# Substitutions in an antibody against a toxin co-regulated pilus biosynthesis Q family protein

This site posed a mixed chemical problem: greasy side chains and the exposed backbone of a strand lay among charged groups of both signs. A binder had to cover the former while accommodating the latter. The target was a toxin co-regulated pilus biosynthesis Q family protein from Betaproteobacteria, possibly a single domain of it, and the binder was an antibody Fv. Every structure and every effect on binding described here came from computation, not experiment.

Target sequence: MLQLVPGKGRISAALRDYAKANGWELAWEMERDFPIDYPATFSGTFLEVMEQVAKSLQNTDTPIRIKVYEANKVIRVIHATR

Starting design: VH: EVQLVQSGAEVKKPGESLKISCKGSGYDFTGYWIGWVRQMPGEGLEWLGIIHPSDSETKYSPSFQGQVTISVDKSINTAYLHWSSLKASDTAMYFCARDSGLSGLEYEDNNYFGPWGQGTLVTVSS VL: EIQMTQSPSTLSASVGDRVTITCRASQSISNFLAWYQQKPGKAPKLLIYKASTLQSGVPSRFSASGSGTEFTLTISGLQPDDFATYYCQQYLSSLLAFGQGTKVEIK

Structure prediction before any mutation:
Amino acid sequence: MLQLVPGKGRISAALRDYAKANGWELAWEMERDFPIDYPATFSGTFLEVMEQVAKSLQNTDTPIRIKVYEANKVIRVIHATR
Amino acid sequence: EVQLVQSGAEVKKPGESLKISCKGSGYDFTGYWIGWVRQMPGEGLEWLGIIHPSDSETKYSPSFQGQVTISVDKSINTAYLHWSSLKASDTAMYFCARDSGLSGLEYEDNNYFGPWGQGTLVTVSS
Amino acid sequence: EIQMTQSPSTLSASVGDRVTITCRASQSISNFLAWYQQKPGKAPKLLIYKASTLQSGVPSRFSASGSGTEFTLTISGLQPDDFATYYCQQYLSSLLAFGQGTKVEIK
Repeated sequence: MLQLVPGKGRISAALRDYAKANGWELAWEMERDFPIDYPATFSGTFLEVMEQVAKSLQNTDTPIRIKVYEANKVIRVIHATR
Repeated sequence: EVQLVQSGAEVKKPGESLKISCKGSGYDFTGYWIGWVRQMPGEGLEWLGIIHPSDSETKYSPSFQGQVTISVDKSINTAYLHWSSLKASDTAMYFCARDSGLSGLEYEDNNYFGPWGQGTLVTVSS
Repeated sequence: EIQMTQSPSTLSASVGDRVTITCRASQSISNFLAWYQQKPGKAPKLLIYKASTLQSGVPSRFSASGSGTEFTLTISGLQPDDFATYYCQQYLSSLLAFGQGTKVEIK
């Protein structure tokens, strides 16, 4: 379960901490990082939560892509091409 | 229901160009890899390449690098396989397939294929 | 490049038989292996992923095991619908590779 709390840091830090807690490494490879603007709670397996996060961010002005390396348990968050 | 619908059979001559299509429906087209697979008459399956519609990132089998072009038009949820100059040895059945990952996650080491298109038979003869 | 070799190339069997198909990888692929069934003129159908996990809707008479370099697909109590060609596929690397196939024929 991942909880995003407005005003309590940035998306990259929340996702990195969540990944670490689940045995994954998260690399934030975007130049831009974002404050948490809206409360959200995501439930499920780790990858199901990451799917929900990816979908929620696709509805913003900041399209992202999430690459998964399941063998090494690595997540890369990168800028979607315009 | 997830569906991949491919364009119809083609009969061509060597040297002609050809573009065959694979239209996805019933899912978020931009959220999954699409792969192309060749099957020559009486033979096994051969991977050609995969493309992610979100950014057109493409990975080709070394055996087919430079021989075909894989592309997408995400405005119409369609992937393409394109030859600029067909050879008789291109005669085969061609399948498209979608990866089995979660939508919006691009698996770099989890590309196995659940949904498949019905196939497009390409015949190249003089 | 990871090469996948299947054995046997062709297998004759009767309804009710237990059949086993082997797939060997040229280097370790951990459990990143899928099995497909294909009937003539049709698209392949996913049976197994992660070496041993049955895809939804696949009959329980299908099972699979293996890790590293050696993998098996087993059909316990072969049915008429099971006469087909079976392919393994590695997906550890983005350079995907299929085995050459195993045709299961009626004896």

Numbering runs sequentially along each chain, without an antibody numbering scheme. Binder residues are labelled VH or VL, and unlabelled residues belong to the target.

At the start, CDR-H3 ran along the target strand from Arg65 to Tyr69 and touched a helix bearing Leu47, Met50 and Glu51. CDR-H2 faced Arg65 and Lys67, while VL met the loop at Glu70 and Ala71.

1. The first mutant carried phenylalanine in place of VH His52 and glutamate in place of VH Ser103, and its predicted affinity held steady. The phenylalanine only grazed Arg65, where histidine had made no lasting contact. The glutamate kept the backbone hydrogen bond to Glu51 and formed a salt bridge with Lys55, but its charge also lay near Glu51, so attraction and repulsion may have cancelled. Neither substitution was kept.

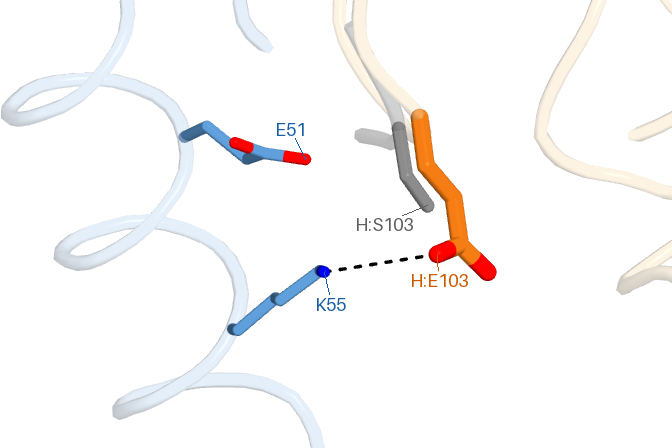
Glutamate in place of VH Ser103 beside Glu51 and Lys55, with the old side chain gray, the new one orange and target residues blue. Only one of the repeated predictions is pictured each time, with dashes for its possible hydrogen bonds; the discussion ignores those that don't recur across predictions.

2. Glycine in place of VH Glu106 and leucine in place of VL Phe32 produced far looser predicted binding than the best design so far. No reliable pose emerged. The glutamate had made salt bridges with Arg65 and Lys67 and backbone hydrogen bonds with Ile66 and Val68, while the phenylalanine had rested on Glu70 and Ala71. Glycine's flexibility may have undermined the backbone pairing.

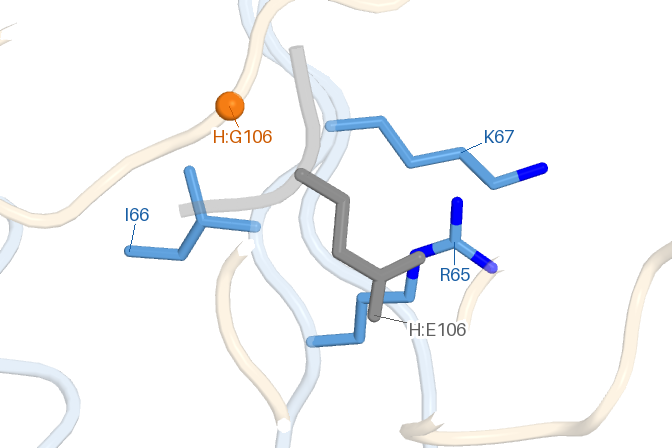
Glycine in place of VH Glu106, with Arg65, Ile66 and Lys67.

3. A mutant with lysine in place of VH Asp55 and phenylalanine in place of VH Tyr107 was predicted to bind far less strongly, and its position on the target was uncertain. The aspartate had formed a salt bridge with Arg65, so lysine plausibly turned attraction into repulsion. The tyrosine, which had covered Leu47 and Val68, lost only its hydroxyl.

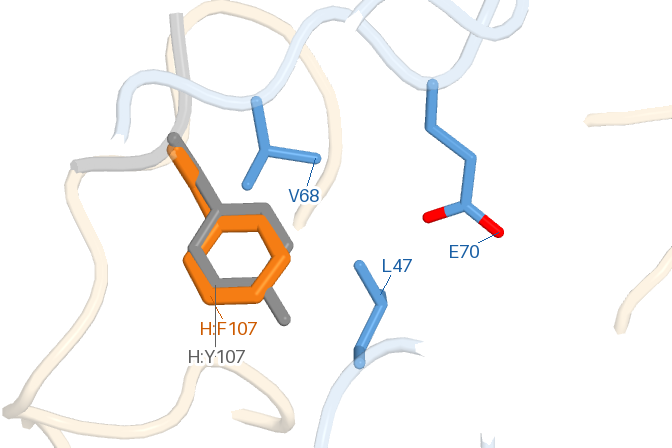
Phenylalanine in place of VH Tyr107, with Leu47, Val68 and Glu70.

4. Carrying glutamate in place of VH Ser103 and valine in place of VH Glu108, the modelled complex appeared less stable, with no dependable pose. VH Glu108 had lain against Lys67 and Tyr69, paired its charge with Lys67 and bonded to the Val68 backbone. Since the first mutant had tolerated VH Glu103, the short, uncharged valine was the likelier cause.

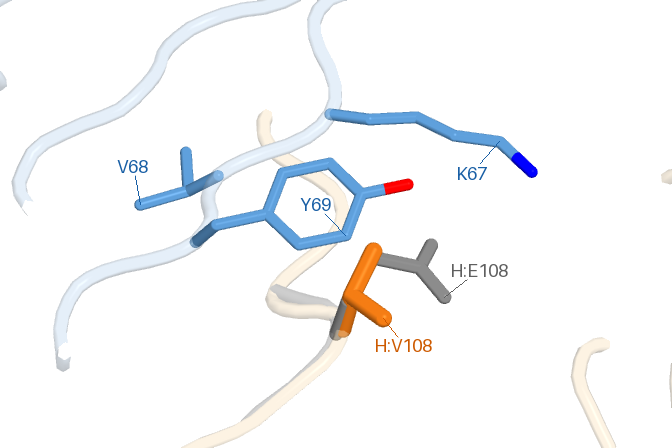
Valine in place of VH Glu108, with Lys67, Val68 and Tyr69.

5. With tyrosine in place of VH Gly104 and alanine in place of VH Leu105, the binder was predicted to rank far below the best design so far and could not be placed reliably. The leucine had nestled among Leu47, Met50, Glu51, Ile66 and Val68, a largely hydrophobic patch that alanine could hardly fill. Tyrosine may also have crowded the spot where glycine brushed Ala54 and Ile66.

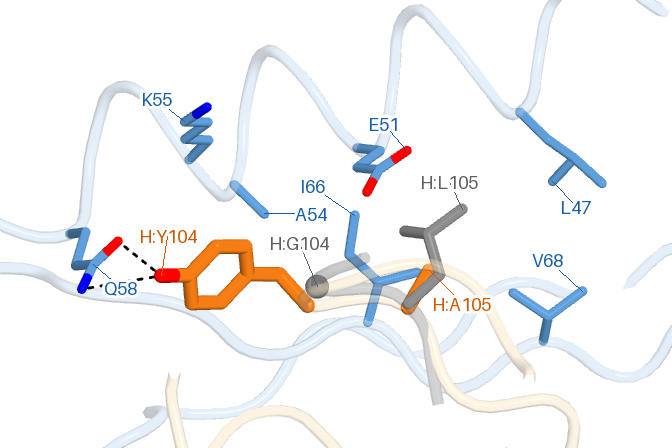
Tyrosine in place of VH Gly104 and alanine in place of VH Leu105, with target residues including Leu47, Ala54, Ile66 and Val68.

6. Serine in place of VH Asn110 and isoleucine in place of VH Asn111 modified the end of CDR-H3, and predicted affinity rose. The serine preserved the hydrogen bond to Glu70 and also packed against it, perhaps because a shorter donor allowed a closer approach. Neither residue at VH 111 steadily touched the target, so any contribution there was probably indirect. Both substitutions were carried forward.

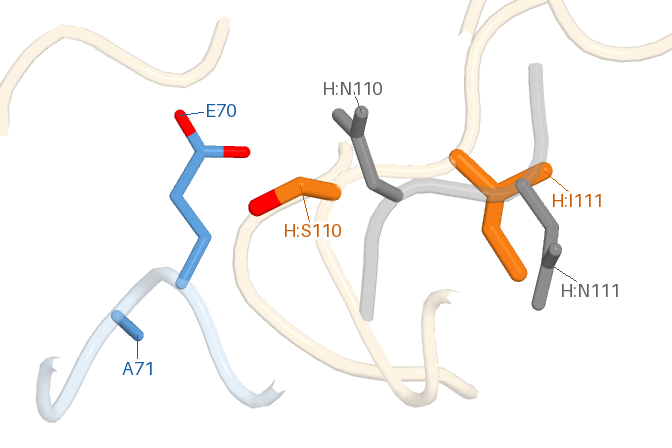
Serine in place of VH Asn110 and isoleucine in place of VH Asn111, with Glu70 and Ala71.

7. Glutamate in place of VH Ser103 and lysine in place of VH Glu106 gave tighter predicted binding than the best design so far. The new glutamate reached Lys55 in a salt bridge and retained the backbone bond to Glu51. The lysine kept the backbone bonds to Ile66 and Val68, but gave up both salt bridges and put a positive charge near Lys67. VH Glu57 also lost its bridge to Lys67, and VH Asp55 its packing on Arg65. These contacts did not readily explain the gain. Both substitutions were kept.

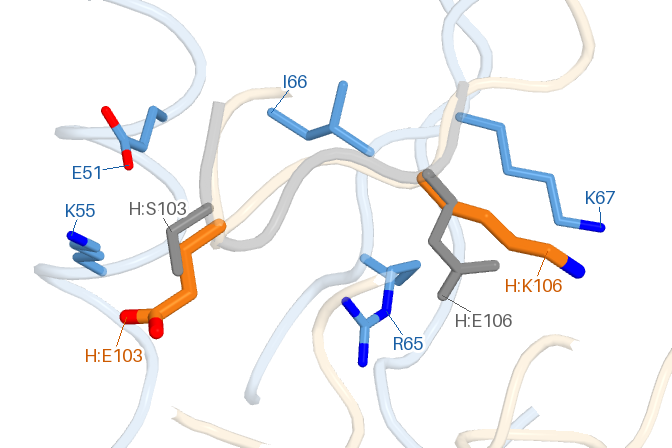
Glutamate in place of VH Ser103 and lysine in place of VH Glu106, with Glu51, Lys55, Arg65, Ile66 and Lys67.

8. The next mutant had aspartate in place of VH Gly104 and threonine in place of VH Ser110, and it was predicted to bind far less strongly. Its pose was unresolved. The glycine had sat just against Glu51, Ala54 and Ile66, where aspartate would add bulk and a repelling charge. Threonine's extra methyl could also have disturbed the fit against Glu70.

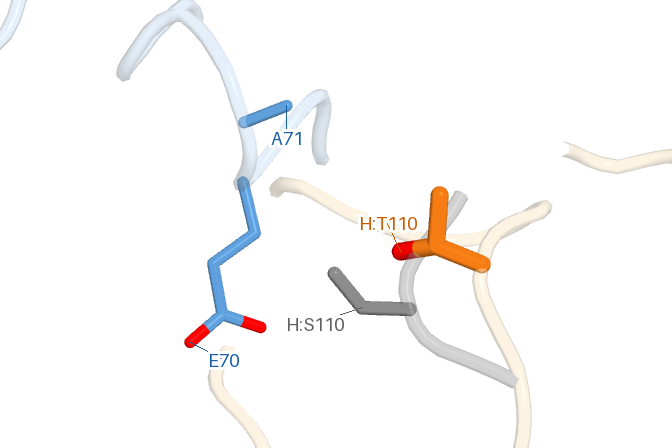
Threonine in place of VH Ser110, overlaid on the earlier design's pose, with Glu70 and Ala71.

9. Bearing glutamine in place of VH Gly31 and phenylalanine in place of VH Tyr107, the modelled complex appeared about as stable as the best design so far. The glutamine merely skimmed Gln58, and the phenylalanine covered Leu47 and Val68 as tyrosine had, although neighbouring loop contacts shifted. The hydroxyl thus seemed dispensable, pointing to VH Lys55 as the trouble in mutant 3. Neither substitution was kept.

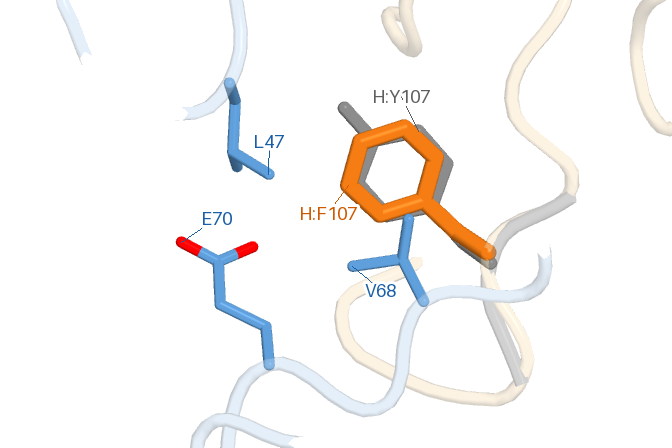
Phenylalanine in place of VH Tyr107, with Leu47, Val68 and Glu70.

10. With glutamine in place of VH Ser54 and tyrosine in place of VH Leu102, the binder fell far below the best design so far in predicted binding, and no convincing pose was found. The serine had had only slight contact with Arg65, whereas the leucine had lain across Leu47, Glu48 and Glu51. A large, rigid ring may have fitted that helix surface poorly.

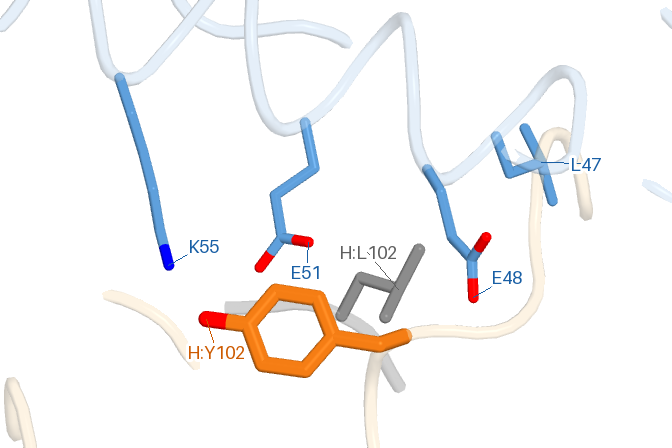
Tyrosine in place of VH Leu102, overlaid on the earlier design's pose, with Leu47, Glu48, Glu51 and Lys55.

11. The base of CDR-H3 received threonine in place of VH Asp99 and leucine in place of VH Ser100, and predicted affinity increased. Neither position steadily touched the target before or after, so an effect on loop shape was plausible but unproven. VH Tyr107 gained packing on Glu70, and VH Asp109 came near its like charge. Meanwhile, VH Glu103 lost its backbone bond to Glu51, and VH Lys106 and VH Ser110 stopped packing on Lys67 and Glu70, respectively. Both substitutions were carried forward.

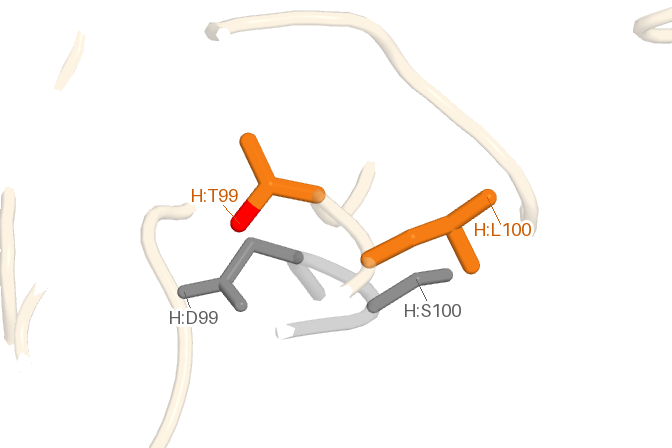
Threonine in place of VH Asp99 and leucine in place of VH Ser100, with no target residue close enough to draw.

12. Alanine in place of VH Lys106 and tryptophan in place of VH Glu108 produced far looser predicted binding than the best design so far. Both retained their backbone bonds to the strand, and the tryptophan still lay against Lys67 and Tyr69. However, the salt bridge from VH 108 to Lys67 was gone, and a new one between VL Lys50 and Glu70 apparently did not compensate. Backbone pairing alone seemed insufficient.

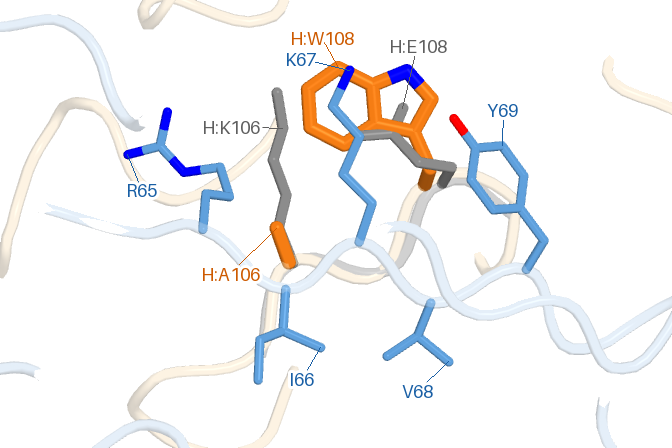
Alanine in place of VH Lys106 and tryptophan in place of VH Glu108, along the strand from Arg65 to Tyr69.

13. A mutant combining isoleucine in place of VH Leu102 with arginine in place of VH Glu108 was predicted to bind far less strongly and had no trustworthy pose. Arginine would set a positive charge against Lys67, previously a salt-bridge partner. Isoleucine, branched nearer the backbone, may also have fitted the helix less well than leucine.

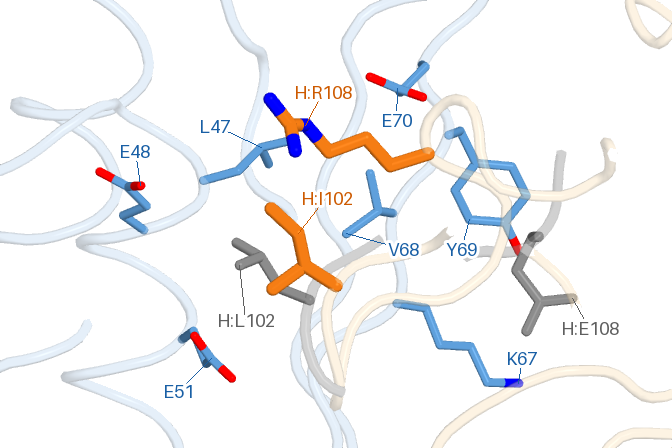
Isoleucine in place of VH Leu102 and arginine in place of VH Glu108, overlaid on the earlier design's pose, with target residues including Leu47, Glu51 and Lys67.

14. Carrying lysine in place of VH Leu105 and tryptophan in place of VH Glu108, the modelled complex appeared far less stable, and its arrangement was uncertain. Lysine would push a charge into the greasy patch between helix and strand, while tryptophan again removed the acid facing Lys67. Either could have been responsible.

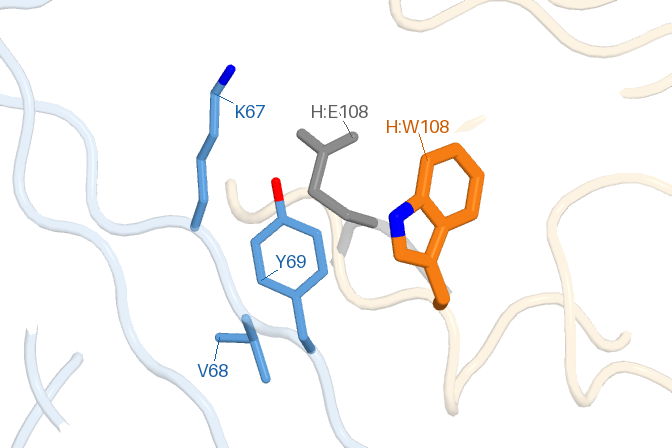
Tryptophan in place of VH Glu108, overlaid on the earlier design's pose, with Lys67, Val68 and Tyr69.

15. With aspartate in place of VH Ser54 and threonine in place of VL Ser93, the binder was predicted to rank alongside the best design so far. The aspartate turned a glancing contact with Arg65 into a salt bridge, while VL 93 still made no steady contact. Exposed ion pairs often barely repay the cost of shedding water, which may have applied here. Neither substitution was kept.

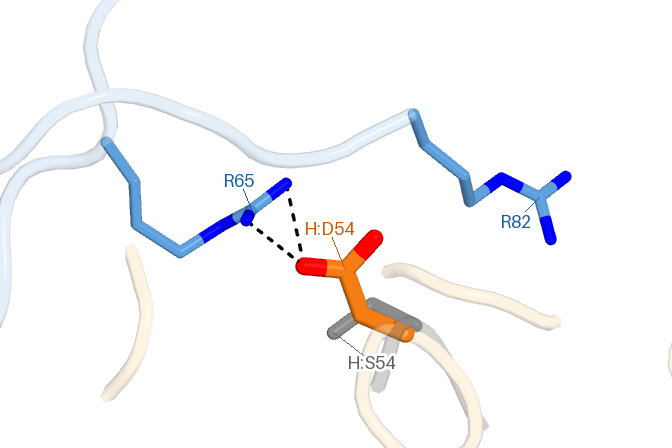
Aspartate in place of VH Ser54, with Arg65 and Arg82.

16. Valine in place of VH Lys106 and tyrosine in place of VL Phe32 left predicted affinity about level. Valine, which suits strands, maintained the backbone bonds, packed on Arg65 and Lys67 and removed the like-charge pairing. VH Glu57 regained its bridge to Lys67. The tyrosine touched Ala71 but no longer Glu70. VH 106 therefore seemed to need no particular charge, and the best design so far stood.

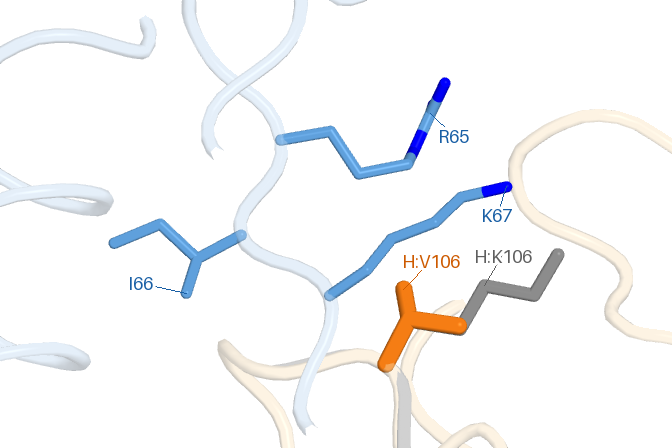
Valine in place of VH Lys106, with Arg65, Ile66 and Lys67.

17. Aspartate in place of VH Glu108 and leucine in place of VL Phe32 gave predicted binding roughly equivalent to the best design so far. The shorter acid lost contact with Tyr69 but kept the Lys67 salt bridge and the Val68 backbone bond, suggesting that charge mattered more than length. The leucine only grazed Ala71, and its tolerance here implicated glycine in mutant 2. Neither substitution was kept.

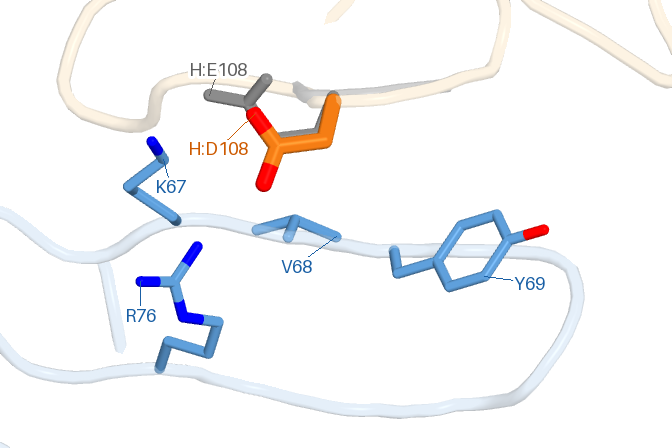
Aspartate in place of VH Glu108, with Lys67, Val68, Tyr69 and Arg76.

The best design overall was mutant 11, predicted to bind far better than the start, with a confidently modelled interface. It carried Thr99, Leu100, Glu103, Lys106, Ser110 and Ile111, all in CDR-H3 of VH. These arrived in pairs, so none could be credited alone.

Final design: VH: EVQLVQSGAEVKKPGESLKISCKGSGYDFTGYWIGWVRQMPGEGLEWLGIIHPSDSETKYSPSFQGQVTISVDKSINTAYLHWSSLKASDTAMYFCARTLGLEGLKYEDSIYFGPWGQGTLVTVSS VL: EIQMTQSPSTLSASVGDRVTITCRASQSISNFLAWYQQKPGKAPKLLIYKASTLQSGVPSRFSASGSGTEFTLTISGLQPDDFATYYCQQYLSSLLAFGQGTKVEIK

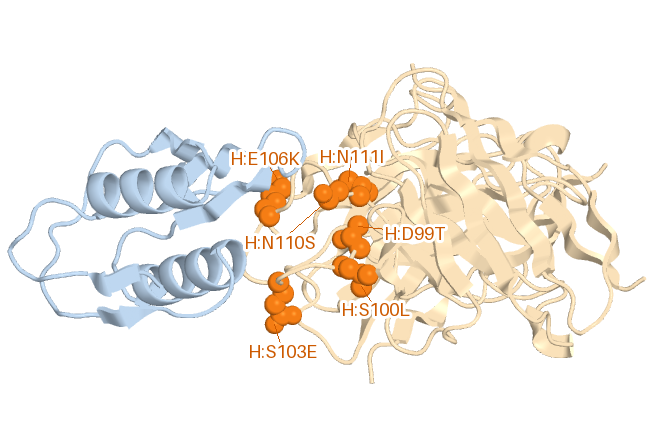
The whole final complex, with the target pale blue, the binder pale orange and side chains that differ from the start as orange spheres.

For this target, the predictions favored a CDR-H3 that paired its backbone with Ile66 and Val68 through VH 106 and VH 108. They favored an acid at VH 108 facing Lys67, whereas VH 106 accepted glutamate, lysine or valine. On the helix side, they favored leucine at VH 102 and VH 105 and glycine at VH 104, whose backbone bonded to Glu51 in the final model. An aromatic ring at VH 107 covered Val68, while VH Asp109 bonded to the backbone of Glu70 and Ala71, and a small donor at VH 110 met Glu70. VL 32 was comparatively permissive.

Though drawn from paired substitutions, the predictions argued against removing the acid at VH 108, shrinking or charging VH Leu105, enlarging VH Gly104, reshaping VH Leu102, or placing glycine at VH 106 or a positive charge at VH 55.